Client: The target is a four helix bundle protein from Bacteria, possibly one domain of a longer chain. Target sequence: MGKIKSYEDLFVFQKADDLAVRIYEVTTAFPKHELYGLVSQMRRAAVSVPSNIVEGFTSHTRKEYVHFLRIAWGSLAELEYQIKFSKRIGYLKEKKVIDELVERTTEIGKMLNGLISKLKTSN
The starting binder is a minibinder of 66 residues. Starting sequence: MREGETPEERRERLMREGTARFNAARASGEDPLVRLLVRPGASFSTALFIFLLLETMDDDVFELFE

This is the structural model for those sequences.
């Protein structure tokens, strides 16, 4: 039996990775002048979530793991705001898409908070 | 730590004992947090890592999977 663990096996990683792909898809419809503006910022926040989940999973202490998961949580919160902002300024128009994205950020947030809660130790 | 045990012997013992506990828990359905966090097709190593991580509050588990 191998001793190599994989972050790809975590539900929270799978969902964060899939959400990042989805954000790339939906932002292709944003105005072209936003490519290096809001689009770039949203895609950065979206990729940051699974990236920090990966970094935490490969850390060497609970404290480091929690640290990276909290960064992932912060990036997710930023992304959630940007989704709602995109709705407010008319770049996201379809209610079904908006509701999907909000539900996915909420789900991942609950998973991150749950994992953080289980990992917390007194140092 | 057992008297006279080297660090390597300790890691091997912890891995062996932990694996036995995980296998017993999995057979009896007593690993619900692992099933919530780890996908069904996950490698044994990932599932074992999560099980041991949630079982104790120390950082020894990270050394077992280096």
């Amino acid at each position: 039996m191998g001793k190599i663990k994989s972050y790809e096996d975590l539900f929270v990683f799978q969902k964060a990775d899939d959400l990042a792909v989805r954000i790339y898809e939906v932002t292709t419809a944003f105005p072209k002048h936003e490519l290096y503006g809001l689009v770039s910022q949203m895609r950065r926040a979206a990729v940051s979530v699974p990236s920090n989940i990966v970094e935490g999973f490969t850390s060497h202490t609970r404290k480091e793991y929690v640290h990276f998961l909290r960064i992932a949580w912060g990036s997710l919160a930023e992304l959630e705001y940007q989704i709602k902002f995109s709705k407010r300024i008319g770049y996201l128009k379809e209610k079904k898409v908006i509701d999907e994205l909000v539900e996915r950020t909420t789900e991942i947030g609950k998973m991150l908070n749950g994992l953080i809660s289980k990992l917390k130790t007194s140092n | 730590m057992r008297e006279g045990e080297t660090p390597e012997e300790r890691r091997e013992r912890l891995m062996r004992e932990g694996t036995a506990r995980f296998n017993a828990a999995r057979a009896s359905g007593e690993d619900p947090l692992v099933r919530l966090l780890v996908r069904p097709g996950a490698s044994f190593s990932t599932a074992l890592f999560i099980f041991l991580l949630l079982e104790t509050m120390d950082d020894d588990v990270f050394e077992l999977f280096e």
Where does the binder sit, and how far can these answers be trusted?

Consultant: It covers three neighbouring patches of the target: the stretch from Lys3 to Phe11, the loop from Ser59 to Thr61 with Arg62 and Tyr65 just after it, and the late helix around Lys118 and Leu119. Most of the binder's contacts come from its helix 3, the loops on either side of it, and helix 4. Every structure and every verdict here is computed; nobody has measured binding.

Client: The first design is F62W, in the binder's helix 4. How does it do against the start?

Consultant: It is predicted to be harmful, so the start remains the incumbent. Phe62 lies against target Ser59, His60, Thr61, Arg62 and Tyr65. Trp62 keeps all five and adds a side-chain H-bond to the backbone of Ser59, but binder Ser45 and Thr46 each lose a contact, with Ile4 and Lys5, and Met57 loses its backbone H-bond to Arg62. Perhaps the larger ring is accommodated only at its neighbours' expense.

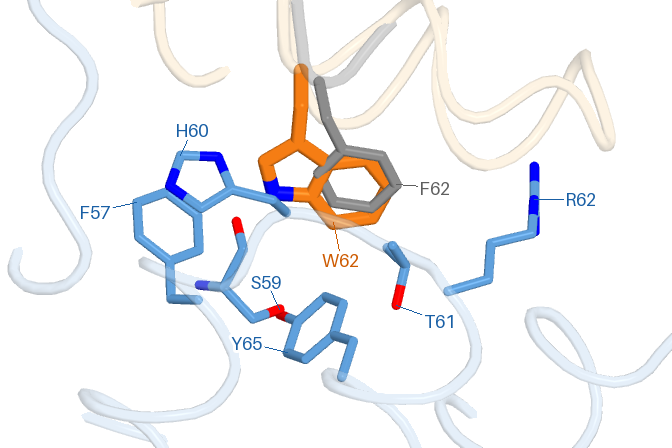
Close-up of F62W, with the old side chain in gray, the new one in orange and target residues, including Ser59, His60 and Arg62, in blue. The close-ups each come from a single predicted structure, whose polar contacts are dashed; a bond that most other predictions lack is treated as absent in the text.

Client: Next is S43P, in the loop leading into helix 3.

Consultant: This one underperforms in silico by a wide margin, and the incumbent stays. Ser43 H-bonds to target Asp9 twice over, through its backbone and through its side chain. Pro43 makes neither bond and only grazes Asp9, while neighbouring Thr46 lets go of Asp9 as well. A likely reason is that proline has no polar side chain to offer the acid.

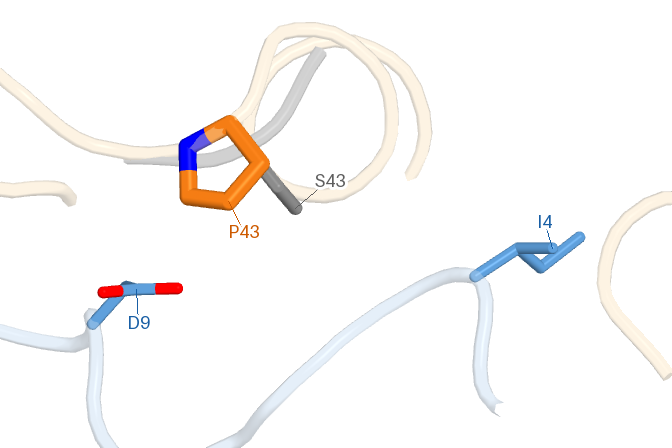
Close-up of S43P beside target residues Ile4 and Asp9.

Client: What about L53I, in the middle of helix 3?

Consultant: Harmless, by the prediction: it scores level with the incumbent, and Leu53 is kept. Leu53 touches target Arg62, Tyr65 and Leu119 and has a backbone H-bond to Arg62. Ile53 retains that bond and the contacts with Tyr65 and Leu119, though its side chain leaves Arg62. The two residues are similarly sized and equally greasy, which probably explains the small effect.

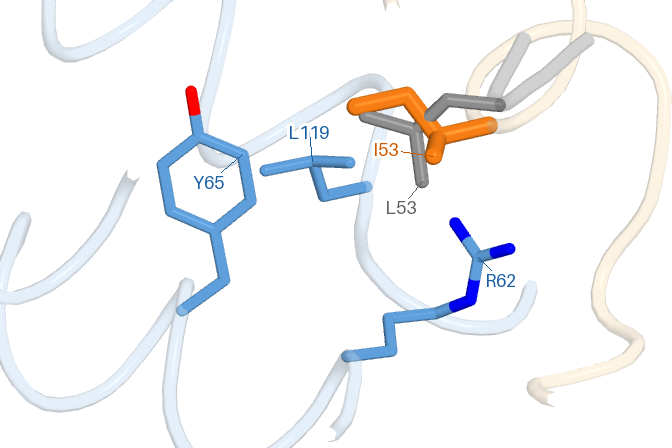
Close-up of L53I with target residues Arg62, Tyr65 and Leu119.

Client: Then a design with three swaps, M15R+F44H+L64R. Residue 15 is in helix 1, 44 in helix 3 and 64 in helix 4.

Consultant: The trio is predicted to be strongly harmful and is dropped. The model settles on no reliable bound arrangement, so there are no new contacts to read. In the incumbent, Met15 rests against target Lys3, while Phe44 and Leu64 have no lasting contact. Arg15 would put a positive charge near a lysine, a plausible problem, but the swaps come together and the blame can't be divided.

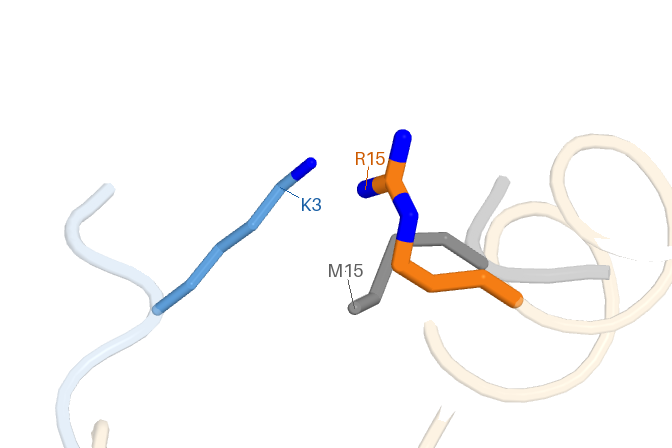
M15R laid onto the earlier design's pose, near target Lys3.

Client: Another triple: A42G+S45I+D58Q, in the loop before helix 3, in helix 3 itself and in the loop after it.

Consultant: It underperforms badly in silico, again without a dependable pose, and the incumbent holds. Ala42 touches target Asp9. Ser45 reaches Lys3 and Ile4, and its side chain H-bonds to the backbone of Gly2. Asp58 has a backbone H-bond to Arg62. Isoleucine can't replace serine's H-bond, which may contribute, but nothing here separates the three swaps.

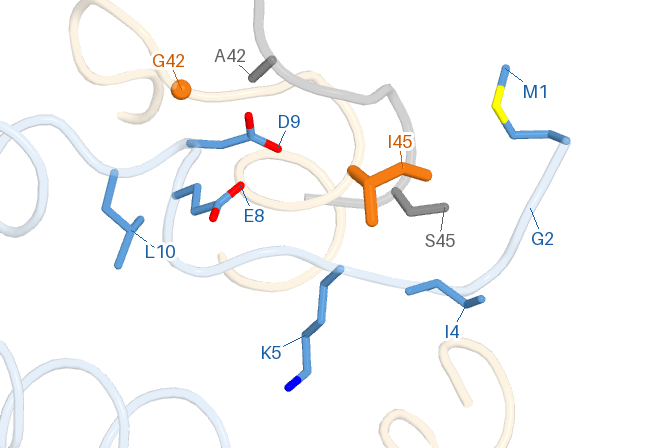
S45I and A42G laid onto the earlier design's pose, near target residues including Gly2, Ile4 and Asp9.

Client: Now a single swap, M57P, in the loop between helices 3 and 4.

Consultant: M57P is predicted to be helpful and becomes the incumbent. Met57 touches target Thr121 and has a backbone H-bond to Arg62. Pro57 gives up Thr121 but keeps the bond. Farther away, binder Leu64 and Glu66 gain backbone H-bonds with Lys3, and Glu66 also meets Gly2, while Ser45 loses Ile4 and Thr46 loses Lys5. Proline's stiffness may help hold the loop in a suitable shape.

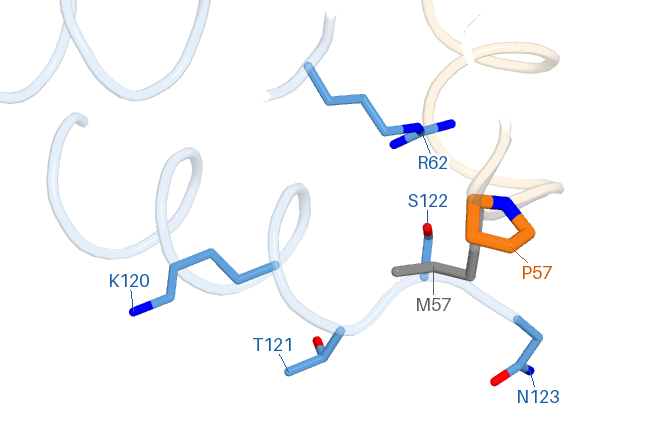
Close-up of M57P with target residues including Arg62, Thr121 and Ser122.

Client: On that new incumbent, D59G, at the start of helix 4.

Consultant: D59G is predicted to be harmful, and Pro57 alone is carried on. Asp59 touches target Thr61, and its side chain H-bonds to the backbone of Arg62. Gly59 has no side chain to do either, the simplest explanation for the drop. Contacts with Lys3 from binder Met15, Leu64 and Phe65 also go, although Thr46 regains Lys5.

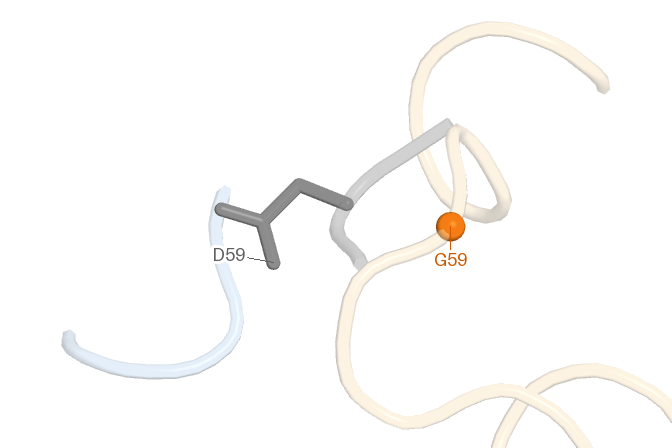
Close-up of D59G, with the old binder laid onto the new pose and no target residue near enough to be drawn.

Client: L53Q+E55D+F65H comes next, with two swaps in helix 3 and one near the chain's end.

Consultant: Strongly harmful, the model predicts, with no trustworthy pose; the incumbent is unchanged. Leu53 sits against target Tyr65 and Leu119, Phe65 against Lys3 and Lys5, and Glu55 has no lasting contact. Gln53 and His65 are both more polar than what they replace, which may suit those contacts poorly. Which swap matters most is unknown.

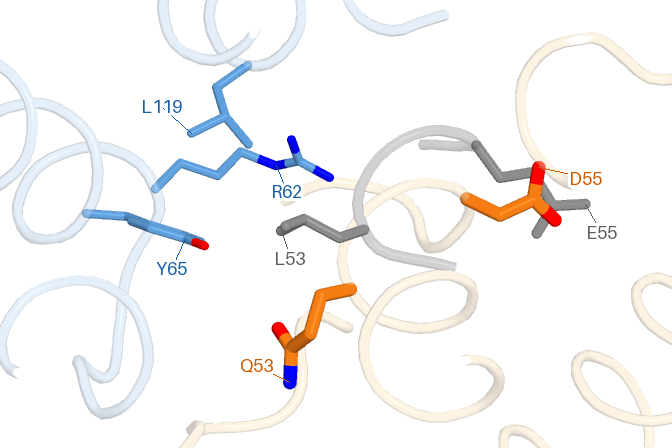
L53Q and E55D laid onto the earlier design's pose, with target residues Arg62, Tyr65 and Leu119.

Client: Back to position 62, this time with F62L.

Consultant: It falls far short of the incumbent in silico and is not kept. Phe62 touches five target residues, from Ser59 to Arg62 plus Tyr65; Leu62 reaches only His60 and Thr61. The backbone H-bonds from binder Leu64 and Glu66 to Lys3 vanish too. Leucine is smaller and lacks the aromatic ring, so it probably fills this patch less well.

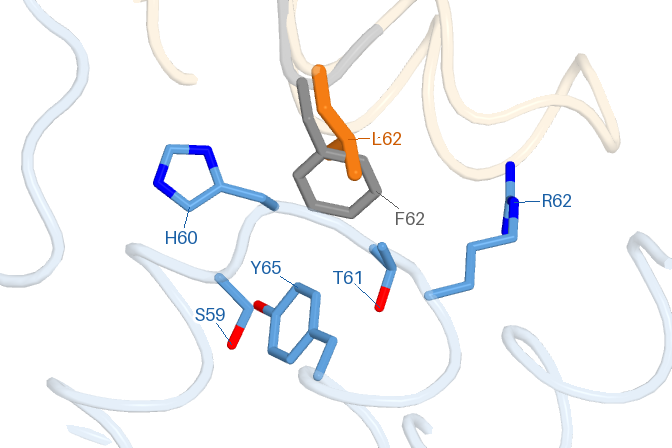
Close-up of F62L with target residues Ser59, His60, Thr61, Arg62 and Tyr65.

Client: And R39N+L52A+F62W, in the loop after helix 2, in helix 3 and in helix 4?

Consultant: That combination is predicted to be much worse than the incumbent, with no reliable pose, and goes no further. Arg39 forms a salt bridge with target Asp9, shares backbone H-bonds with it and also lies against Phe11. Leu52 only brushes Arg62. F62W is harmful by itself on the starting design, but the loss here is larger. Asn39 has no charge to pair with Asp9, a possible factor that this design can't isolate.

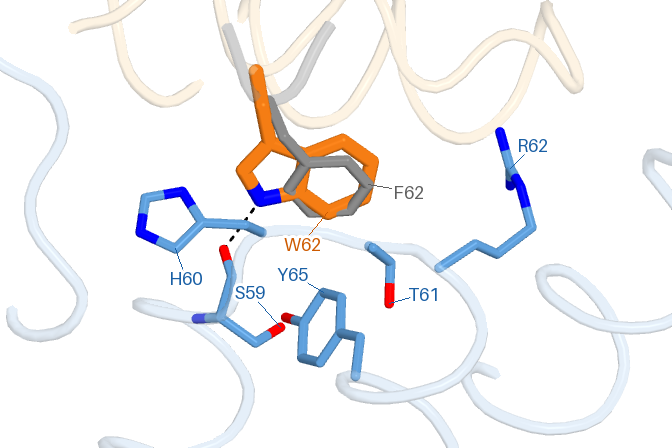
Close-up of F62W from the three-swap design, with target residues Ser59, His60, Thr61, Arg62 and Tyr65.

Client: Position 59 again, now as D59Y.

Consultant: D59Y underperforms in silico, so Asp59 stays. Tyr59 has no lasting contact with the target, losing both Thr61 and the H-bond to the backbone of Arg62. Binder residues 56, 57 and 58 lose their backbone H-bonds to Arg62 as well. Leu54 gains Leu115 and Leu119, evidently not enough to compensate. Tyrosine's bulk may be what disturbs this turn.

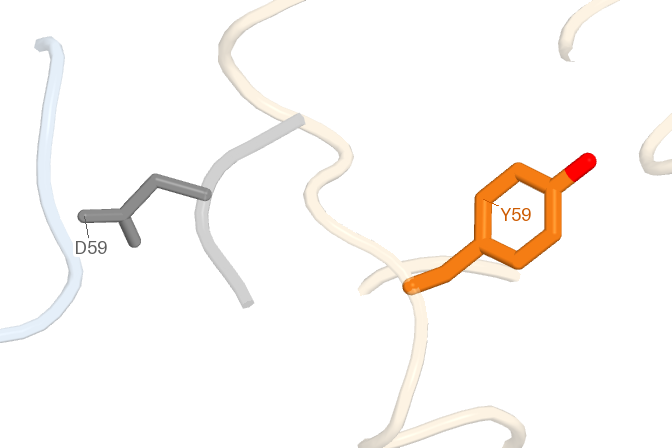
Close-up of D59Y, with the old binder laid onto the new pose and no target residue near enough to be drawn.

Client: Moving to helix 2, the swap is L33D.

Consultant: L33D outperforms the incumbent in silico and replaces it. Leu33 rests against target Lys118. Asp33 keeps that contact and adds a salt bridge. An acid facing a lysine is a natural pairing of opposite charges, and this is the only contact change seen.

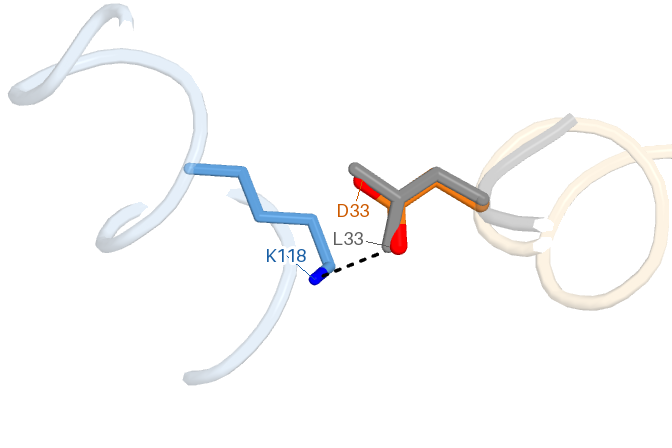
Close-up of L33D with target Lys118.

Client: With Asp33 in place, I50F in helix 3.

Consultant: Predicted harmful, so Ile50 remains. Ile50 touches target Leu10; Phe50 touches Leu10, Phe57 and Tyr65. Yet binder Phe49 loses its own contact with Phe57. The bigger ring may be crowding its neighbour, though the contacts don't fully account for the result.

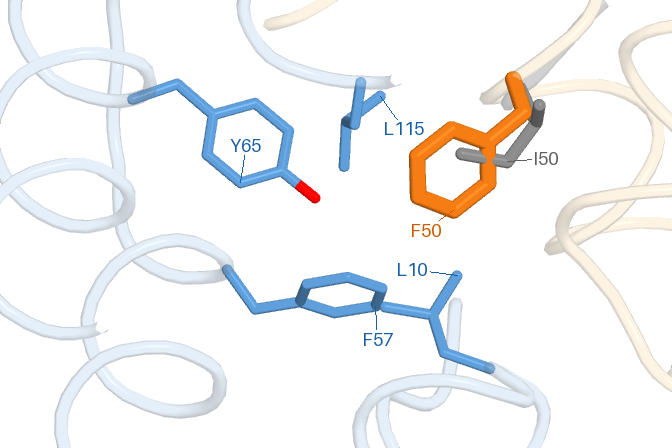
Close-up of I50F with target residues Leu10, Phe57, Tyr65 and Leu115.

Client: L36P, also in helix 2?

Consultant: It is predicted to be harmful and is set aside. Leu36 just grazes target Phe11, and Pro36 does little more, grazing Phe11 and Met111. The listed losses are distant: Pro57 leaves Ser122, and Glu66 loses its backbone H-bonds with Lys3. Proline tends to disrupt helices, so the damage may come through the binder's own shape.

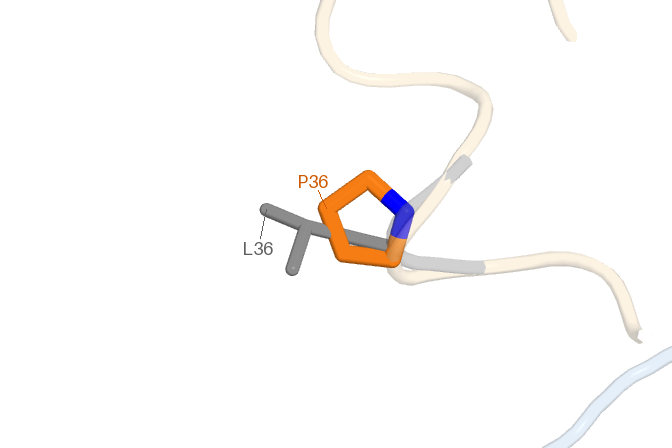
Close-up of L36P, with no target residue near enough to be drawn.

Client: E30K+P32Q+E66Q puts two swaps in helix 2 and one at the last residue.

Consultant: Together they are predicted to be helpful, and this design is the new incumbent. Residues 30 and 32 have no lasting contact before or after, and residue 66 keeps its backbone H-bonds with target Lys3. Asp33 no longer presses against Lys118 but keeps its salt bridge. The contacts don't explain the gain, and no swap can be credited alone.

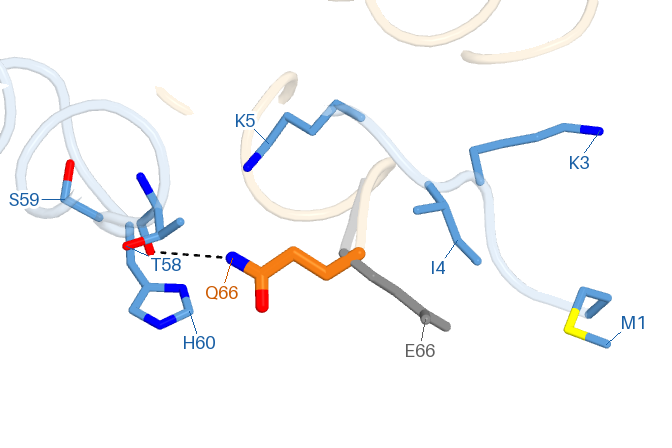
Close-up of E66Q with target residues including Lys3, Ile4 and Ser59.

Client: Position 53 once more, as L53W.

Consultant: L53W is predicted to be strongly harmful, and Leu53 stays. Trp53 still touches target Arg62 and Tyr65, adds Val66, and its side chain H-bonds to the backbone of Leu115. But it loses Leu119 and its backbone H-bond to Arg62. Binder residues 56 and 58 lose theirs too, and Asp33's salt bridge with Lys118 disappears. Tryptophan is probably too large here.

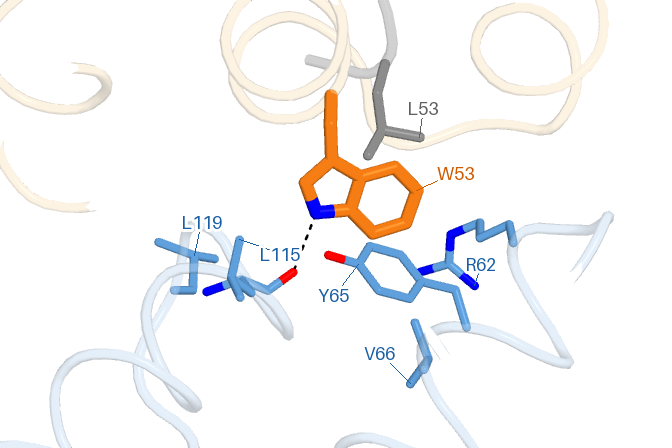
Close-up of L53W with target residues Arg62, Tyr65, Val66, Leu115 and Leu119.

Client: So which design stands at the end?

Consultant: The one carrying L33D+M57P+E30K+P32Q+E66Q. It is predicted to be far better than the start, with a confidently modelled interface. Final sequence: MREGETPEERRERLMREGTARFNAARASGKDQDVRLLVRPGASFSTALFIFLLLETPDDDVFELFQ

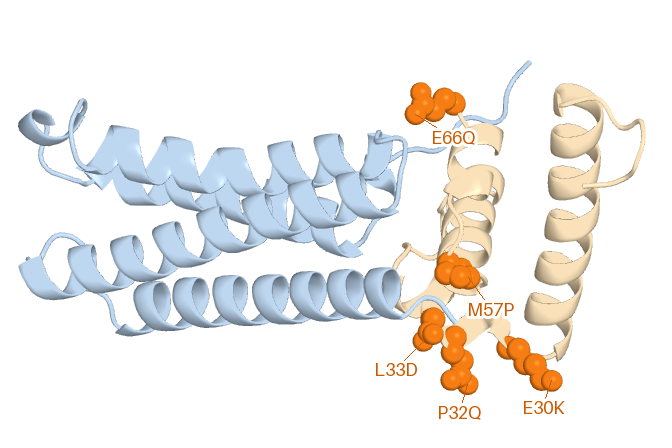
The whole final complex, with the target in pale blue, the binder in pale orange and the side chains that differ from the start as orange spheres.

Client: What does this target want from a binder?

Consultant: The predictions favor matching each patch with its own chemistry.

Around target Asp9, they favor a small polar residue at 43, where serine bonds and proline fails. Arg39 supplies the matching positive charge, though it is tested only alongside other swaps.

Around Ser59 to Tyr65, they favor phenylalanine at 62: leucine is much worse and tryptophan worse. Asp59 is best left alone, since both glycine and tyrosine lose its contacts. Proline suits 57, in the loop whose backbone holds Arg62.

Between Arg62, Tyr65 and Leu119, position 53 favors a mid-sized greasy side chain. Leucine and isoleucine score alike, tryptophan does badly, and glutamine appears only in a failed trio. Position 50 favors isoleucine over phenylalanine.

Near Lys118, an acid at 33 is favored over leucine. The helpful trio at 30, 32 and 66 is best treated as a package.

What to avoid is proline at 36 or 43, and extra bulk at 50, 53 or 62, even where it adds contacts. More contacts don't guarantee a better prediction here; keeping the neighbours' contacts matters too.